Biochemist: What surface does the binder cover on this curlin from Roseobacteraceae?

The target sequence: MKKIFATVAVSALLSGAAYAQNISIVDQGGFFNNQTTMQAGANLAMTGQYGLANGAFTGQNGSGNFSGTLQVGGWNGSVTTQAGHLNAAGTSQFGTGHYSNTNQVGVGNGSNTIQVDGVSPH

The starting binder: ESLLARRRREYGAFPPVPVSPEEAEAIAEISRRAAEEQESEETREFLRDVAELADRGYAVQPFPPPN

The predicted pose of the binder on its target:
């Protein structure tokens, strides 16, 4: 079980002292979803958008950076930018009108953002 | 089964993150509604799986954890 994800990441690492492959996996379901992925170096980005008019931007400069974005609903916006090495960012937005902006600079930074409708302002 | 479909299952369903009961209820409702609007059966099944995980108190994290 653990080997499937480890195999993808390990294959990129084992191809040399530094690998030069960027991987972007995008799945869109619904209407008018937009995304842009820009990658320089050797990075992994995954974007899933399901619903109406979700927007996502992922920018990665460096090596070993991981970014995942999941948007379910409508009018959600996400911006993820990573500069450096081994940074990891996960963003999940469920509902309508959520906005997230994640910026990581350096080595080994981690971020996990989950946004959900239905939480009353208190 | 296409490579894209396999990777979506493997990346989009792992690992779960615990959320509050209120958040879980909202995620489940939102995900089930979104599934009804999709044309692809594969996408509908994925969103139903997201909702079922939320019924158990967890949200889908879009990244696998490092080993």
């Amino acid at each position: 079980m653990k080997k499937i994800f480890a195999t993808v990441a390990v294959s990129a690492l084992l191809s040399g002292a530094a690998y030069a492959q960027n991987i972007s996996i995008v799945d869109q379901g619904g209407f008018f979803n937009n995304q842009t992925t820009m990658q320089a170096g050797a990075n992994l980005a995954m974007t899933g958008q399901y619903g109406l008019a979700n927007g996502a931007f992922t920018g990665q400069n460096g090596s070993g950076n991981f970014s995942g974005t999941l948007q379910v609903g409508g009018w959600n916006g996400s911006v993820t930018t990573q500069a450096g090495h081994l940074n990891a960012a996960g963003t999940s937005q469920f509902g309508t009108g959520h906005y997230s902006n994640t910026n990581q600079v350096g080595v080994g930074n981690g971020s996990n953002t989950i946004q959900v409708d239905g939480v009353s302002p208190h | 089964e296409s490579l894209l479909a396999r990777r979506r299952r493997e990346y989009g369903a792992f690992p779960p993150v615990p959320v509050s009961p209120e958040e879980a209820e909202a995620i489940a409702e939102i995900s089930r509604r979104a599934a009804e609007e999709q044309e692809s059966e594969e996408t509908r099944e994925f969103l139903r799986d997201v909702a079922e995980l939320a019924d158990r108190g967890y949200a889908v994290q879009p990244f696998p954890p490092p080993n």

Structural biologist: Mostly a face of strands, where small glycines and alanines lie among greasy side chains such as the target's Tyr50, Phe66, Phe94 and Ile114. All structures and outcomes here are model predictions, so experiments might show something different.

Biochemist: The first trial swaps the binder's glutamate 10 to glutamine, at a first-helix position with no steady contact. Does that weaken the interaction?

Structural biologist: No, the predicted interaction is essentially unaffected, so the starting design remains the current lead. Gln10 only grazes target Ile25 and Met46. The pose shifts, and binder Arg7 gains a salt bridge to target Asp27, without evident benefit.

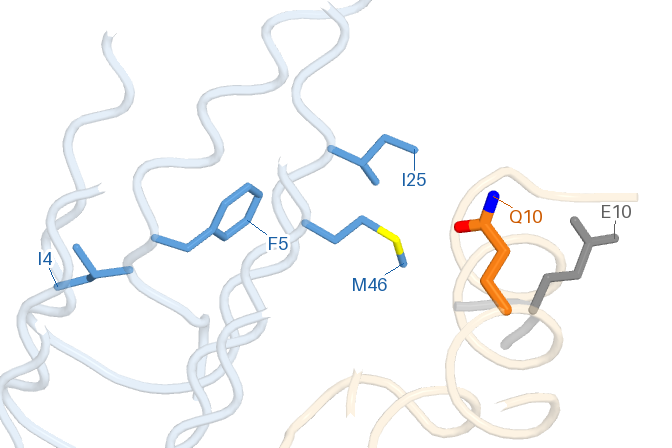
Glutamate 10 to glutamine near target Ile25 and Met46, with the old side chain gray, the new one orange and target residues blue. Here and below, any dashes link polar atoms that lie close in one sampled model; some don't hold up in repeat predictions, and the text doesn't count them.

Biochemist: Next come proline 15 to phenylalanine in the first strand and glutamate 42 to lysine in the third helix. Neither old residue steadily touches the target. Any binding penalty?

Structural biologist: None; the model predicts a bonus, and both swaps enter the lead. Neither new residue makes steady contact, but binder Ala59 now meets target Ile114, and binder Gln61 hydrogen-bonds to the backbone of target Gly90 and Ser92. The effect may be indirect, and neither swap can take sole credit.

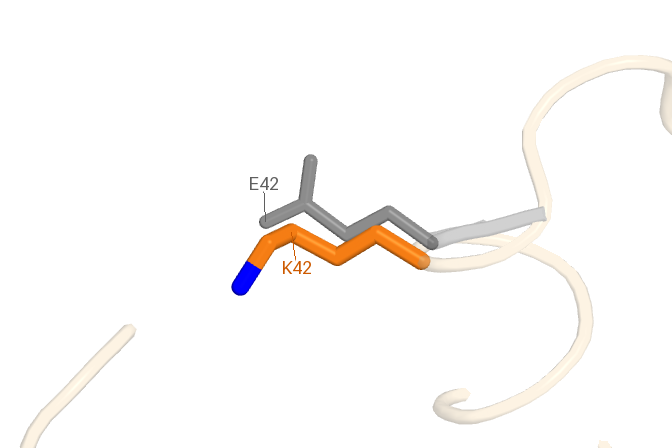
Glutamate 42 to lysine, with no target residue close enough to draw.

Biochemist: Loop residue Phe63 rests on target Ala88, Ala89 and Gly90. With phenylalanine 63 to arginine, does the variant bind less well than the current lead?

Structural biologist: No, it is predicted to bind better and becomes the lead. Arg63 keeps those contacts, adds target Phe66 and hydrogen-bonds to the backbone of target Ser111, while binder Pro62 gains a backbone bond to target Gly68. Arginine probably suits this spot because its long stem packs while its tip donates hydrogen bonds.

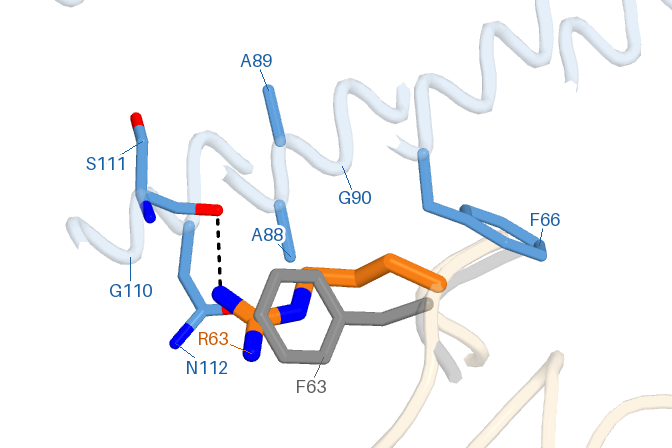
Phenylalanine 63 to arginine beside target Phe66, Ala88, Ala89, Gly90 and Ser111.

Biochemist: Take phenylalanine 15 to tyrosine with arginine 63 to asparagine. Phe15 grazes target Asn112, and Arg63 has the contacts you just described. Would the binder be worse or better?

Structural biologist: Much worse, by prediction. Tyr15 has no steady contact, and Asn63 keeps only target Phe66. Asparagine may be too short to span the patch, though this pair cannot separate the swaps.

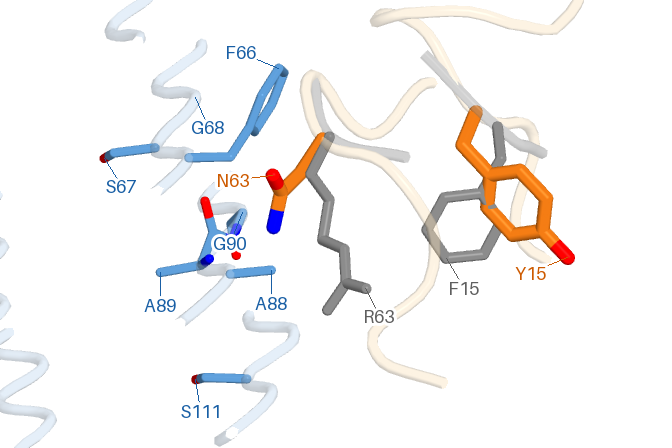
Arginine 63 to asparagine and phenylalanine 15 to tyrosine, with target Phe66, Ala89 and Ser111.

Biochemist: Suppose glutamate 10 to glutamine is introduced into the current lead, where Glu10 brushes target Val10 and Leu14. What happens?

Structural biologist: Probably little change in modelled binding, and the lead stays. Gln10 has no steady partner, and binder Pro62 loses its backbone bond. The charge at position 10 seems unimportant.

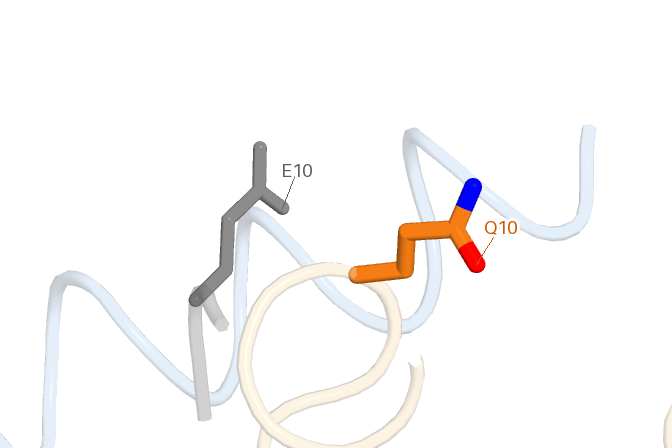
Glutamate 10 to glutamine, with the old binder laid onto the new pose and no target residue close enough to draw.

Biochemist: Now threonine 43 to serine with arginine 63 to methionine. Thr43, in the third helix, hydrogen-bonds to target Asp27 and leans on Tyr50; Arg63 packs and bonds to target Ser111. Would this variant beat the lead?

Structural biologist: Probably not; it is predicted to fall short. Both new residues keep the packing but lose the hydrogen bonds, and the backbone bond of binder Pro62 goes too. Packing alone seems insufficient, though either swap could be responsible.

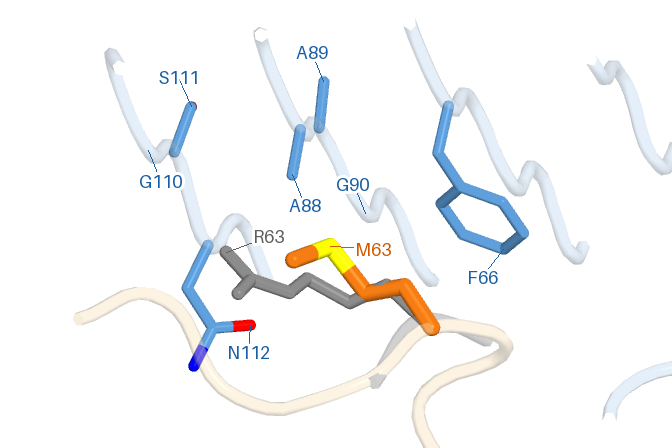
Arginine 63 to methionine beside target Phe66, Ala89 and Ser111.

Biochemist: Glu22, in the second helix, just reaches target Val119. Does glutamate 22 to methionine weaken the interaction?

Structural biologist: Yes, the computed interaction weakens, so the swap is dropped. Met22 makes the same glancing contact, which leaves the loss unexplained.

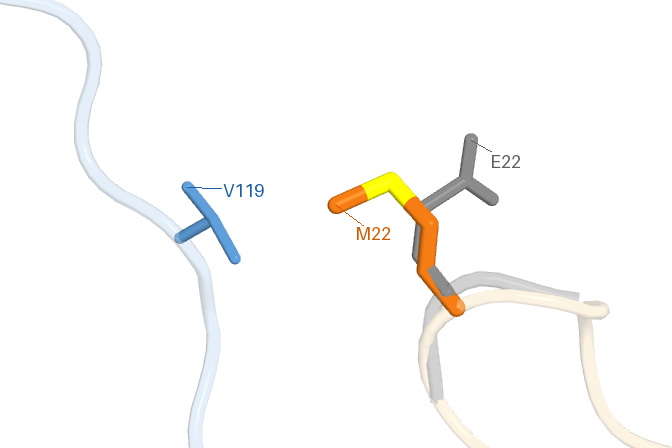
Glutamate 22 to methionine near target Val119.

Biochemist: Consider isoleucine 27 to leucine with proline 62 to tyrosine. Ile27 sits against target Phe94 and Val116; Pro62 bonds to target Gly68 and nestles against it, Thr69, Leu70 and Thr91. Any penalty?

Structural biologist: Yes, a large predicted penalty. The model cannot place this variant reliably, so there are no new contacts to read. Tyrosine may be too bulky for proline's seat, but leucine's different branching could also matter.

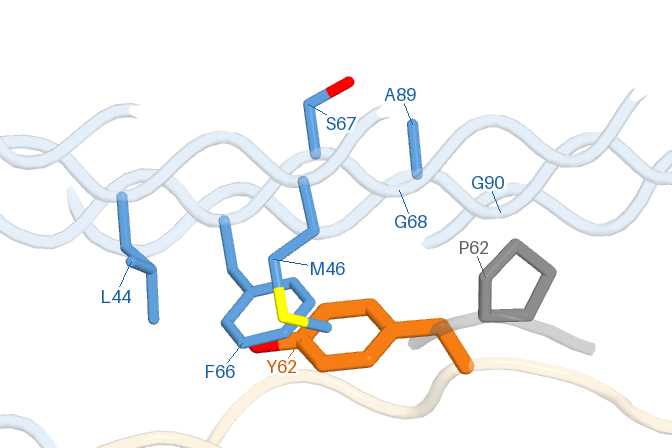
Proline 62 to tyrosine, laid onto the earlier pose near target Met46, Phe66 and Gly68.

Biochemist: Then leucine 47 to valine with glutamine 61 to arginine. Leu47 contacts target Tyr50 and Val72. Gln61, in the second strand, lies on target Gly90 and Ile114 and hydrogen-bonds to Gly90, Ser92, Asn112 and Thr113. Does this bind less well?

Structural biologist: Yes, far less well in the model. The shorter Val47 loses target Val72, and Arg61 only skims target Ser92 and Asn112. Both sites lose packing, so either could contribute.

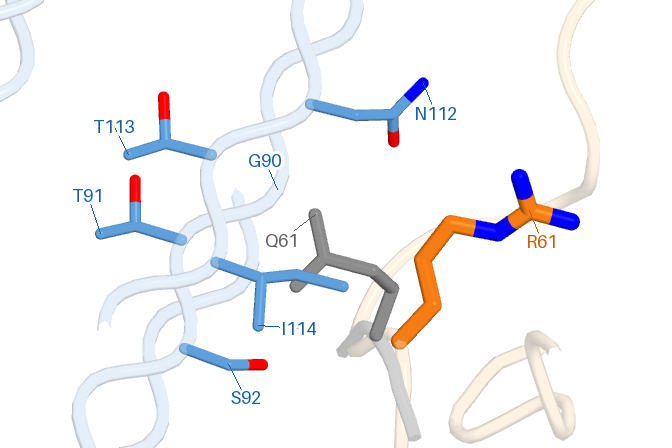
Glutamine 61 to arginine beside target Gly90, Ser92, Asn112 and Ile114.

Biochemist: What about tyrosine 11 to asparagine with phenylalanine 15 to tyrosine? Tyr11 rests on target Leu14 and Met46, and Phe15 grazes target Asn112. Worse or better?

Structural biologist: Neither, as predicted, and the lead is unchanged. Asn11 merely brushes the target's N-terminal stretch, while Tyr15 settles against target Asn112. Unless these effects cancel, Tyr11 is dispensable and Tyr15 tolerated, which points to Asn63 in the earlier pairing.

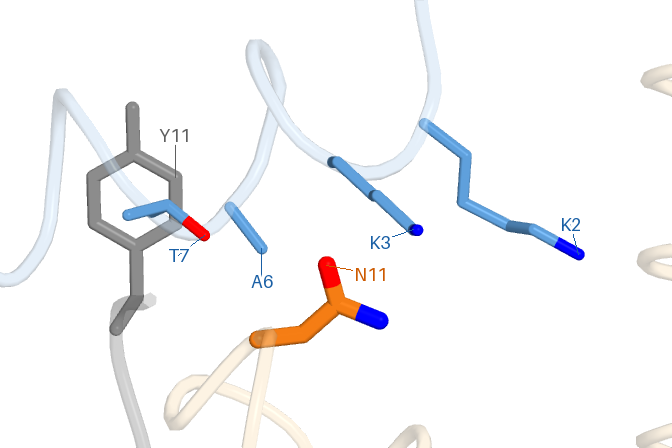
Tyrosine 11 to asparagine near target Lys2, Lys3, Ala6 and Thr7, with the old binder laid onto the new pose.

Biochemist: Val17 in the first strand meets target Ile114, and loop residue Pro64 meets target Phe66. Suppose we have valine 17 to threonine with proline 64 to leucine?

Structural biologist: Predicted binding weakens sharply, and no trustworthy pose emerges. Threonine may put a hydroxyl against a greasy partner, or leucine may loosen the loop; the trial cannot say which.

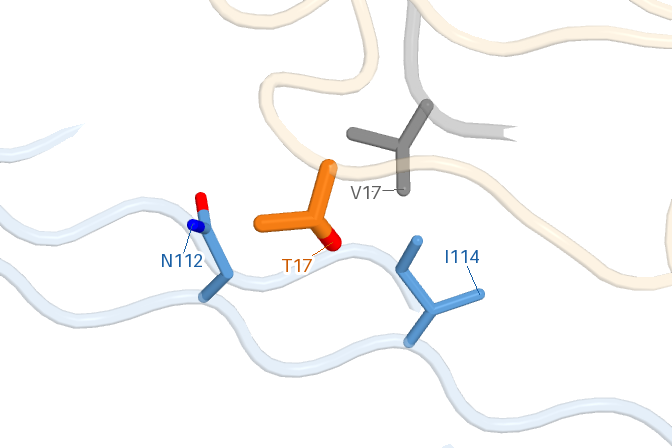
Valine 17 to threonine, laid onto the earlier pose near target Asn112 and Ile114.

Biochemist: Next are glutamate 22 to alanine and glutamine 61 to valine. Glu22 grazes target Val119, and Gln61 has its packing and hydrogen-bond network. Would this variant beat the lead?

Structural biologist: Most likely yes, the model says, and both swaps are carried forward. Ala22 still grazes target Val119. Val61 gives up the hydrogen bonds but stays on target Gly90 and Ile114, so those bonds appear dispensable. Valine's branched shape favors strands, which may help, though Ala22 could share the credit.

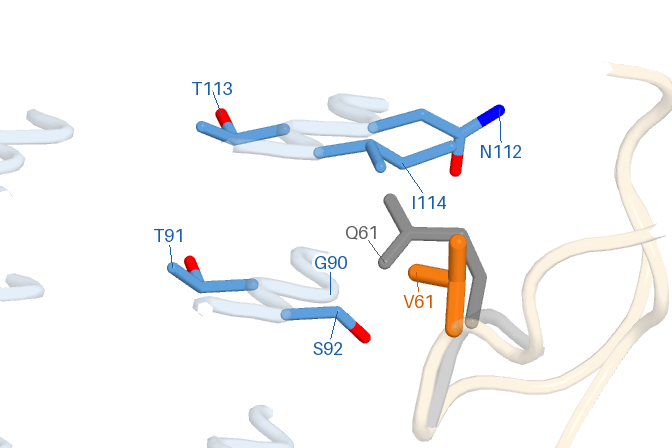
Glutamine 61 to valine beside target Gly90, Ser92 and Ile114.

Biochemist: Val60 makes a backbone hydrogen bond to target Ser92, and Arg63 spans target Phe66 to Ser111. Does valine 60 to proline with arginine 63 to phenylalanine weaken the interaction?

Structural biologist: Yes, it is predicted to weaken greatly. Pro60 keeps the bond and adds target Phe94, but the pose shifts, Phe63 hardly reaches target Met46 and Phe66, and the first helix loses contacts. Giving up arginine probably hurts, and proline may also strain the strand.

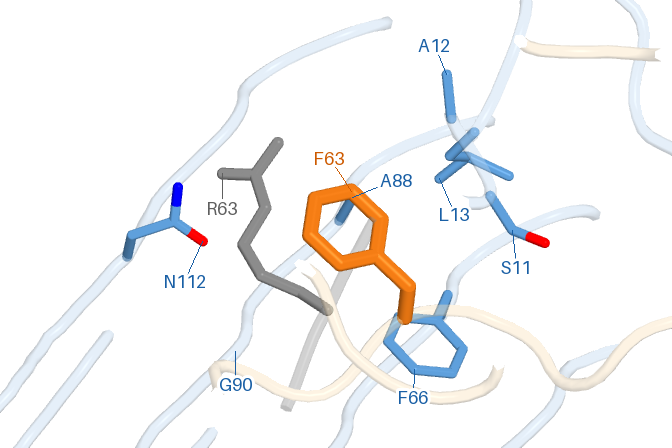
Arginine 63 to phenylalanine, with target Phe66, Ala88, Gly90 and Asn112.

Biochemist: Take glutamate 10 to tyrosine with proline 62 to glycine. Glu10 brushes target Val10; Pro62 sits among target Gly68, Thr69, Leu70, Gly90 and Thr91. Any penalty?

Structural biologist: Yes, a computed penalty. Tyr10 finds target Leu13, but Gly62 loses proline's packing and bonds to target Ser92 instead of Gly68 as the pose shifts. Losing the rigid ring is a plausible cause, though it isn't isolated here.

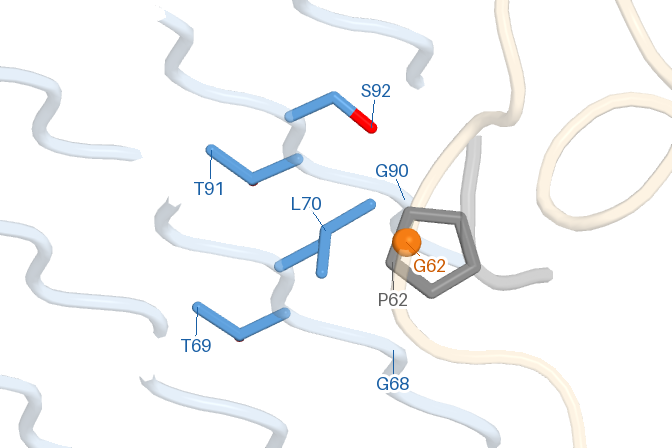
Proline 62 to glycine among target Gly68, Leu70, Thr91 and Ser92.

Biochemist: Glu23, in the second helix, skims target Val116, and Val60 bonds to target Ser92. With glutamate 23 to arginine and valine 60 to threonine, is binding poorer?

Structural biologist: Yes, far poorer by prediction. Arg23 lies against target Val116 and Val119, and Thr60 keeps the bond, yet the pose shifts and binder Arg7 and Tyr11 leave target Met46. The swapped residues' own contacts don't explain the loss.

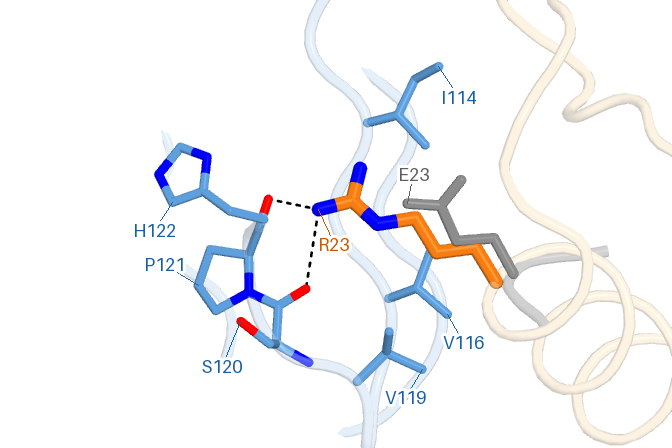
Glutamate 23 to arginine near target Val116 and Val119.

Biochemist: Now arginine 6 to leucine with valine 61 to proline. Arg6 has no steady partner, while Val61 rests on target Gly90 and Ile114. Worse or better?

Structural biologist: Much worse in the model, with no dependable pose. Proline lacks a backbone amide hydrogen and may distort the second strand, although Leu6 cannot be excluded.

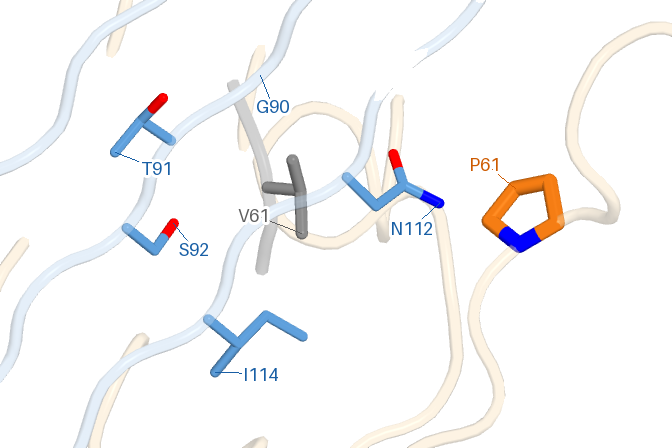
Valine 61 to proline, laid onto the earlier pose near target Gly90 and Ile114.

Biochemist: Suppose glutamine 38 to methionine comes with proline 65 to lysine. Both lie in loops; Gln38 touches target Gly29, and Pro65 touches nothing steadily. What happens?

Structural biologist: Predicted binding improves, and this becomes the lead. Met38 keeps target Gly29 and adds Tyr50, while Lys65 has no steady contact. Methionine against an aromatic ring is a plausible gain, though the swaps aren't tested separately.

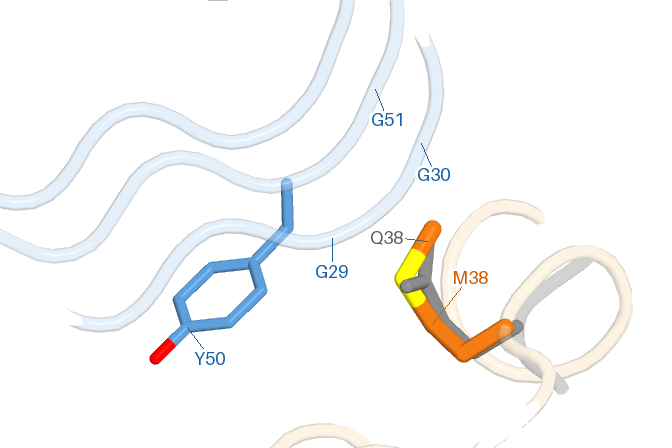
Glutamine 38 to methionine beside target Gly29 and Tyr50.

Biochemist: Pro62 still bonds to target Gly68 and packs against it, Thr69, Leu70, Gly90 and Thr91. Would proline 62 to threonine beat the lead?

Structural biologist: Probably not; it is expected to fall far short. Thr62 keeps the bond but packs only against target Met46 and Gly68, and the first helix loses contacts. Proline's compact, rigid ring seems to matter, consistent with the tyrosine and glycine variants.

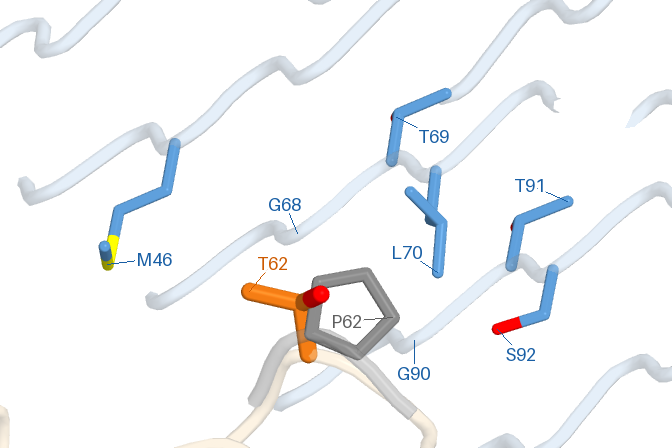
Proline 62 to threonine among target Met46, Gly68, Leu70 and Thr91.

Biochemist: Phe15 only grazes target Asn112. Does phenylalanine 15 to valine weaken the interaction?

Structural biologist: Yes, greatly, according to the prediction, so the lead stays. Val15 makes no steady contact, and binder Arg7, Tyr11 and Ala13 all leave target Met46. An aromatic ring here may support the binder's own shape, which would also fit tyrosine's apparent tolerance.

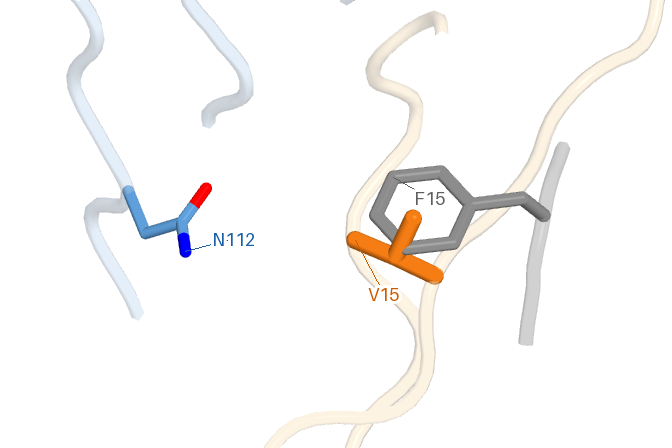
Phenylalanine 15 to valine near target Asn112.

Biochemist: Which design comes out best overall?

Structural biologist: The one carrying Phe15, Ala22, Met38, Lys42, Val61, Arg63 and Lys65. It is predicted to bind far better than the start, with a confidently modelled interface.

Its sequence: ESLLARRRREYGAFFPVPVSPAEAEAIAEISRRAAEEMESEKTREFLRDVAELADRGYAVVPRPKPN

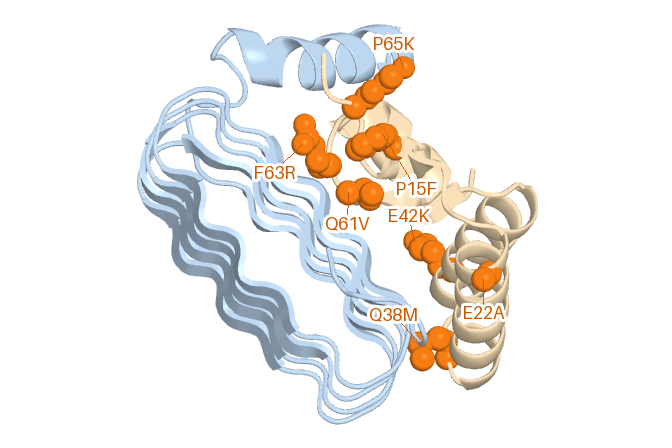
The final complex, with the target pale blue, the binder pale orange and side chains that differ from the start as orange spheres.

Biochemist: So what does this target want from a binder?

Structural biologist: The predictions favor a close fit from binder positions 60 to 63. That means Val60 with its backbone bond to target Ser92, a compact valine at 61 over target Ile114, proline at 62 against target Gly68, and arginine at 63 to pack and reach target Ser111. Those last two have the clearest support, along with an aromatic at 15 despite its scant contact.

The favored design also puts nonpolar binder side chains on greasy target patches: Val17 on Ile114, Ile27, Ile30 and Val50 around Phe94, and Met38, Phe46 and Leu47 around Tyr50. None of those is tested alone, and binder position 10 seems indifferent to charge.

The predictions argue against replacing Pro62 or Arg63, and against valine at 15 or methionine at 22. On paired evidence only, they also disfavor proline or threonine at 60 and proline or arginine at 61.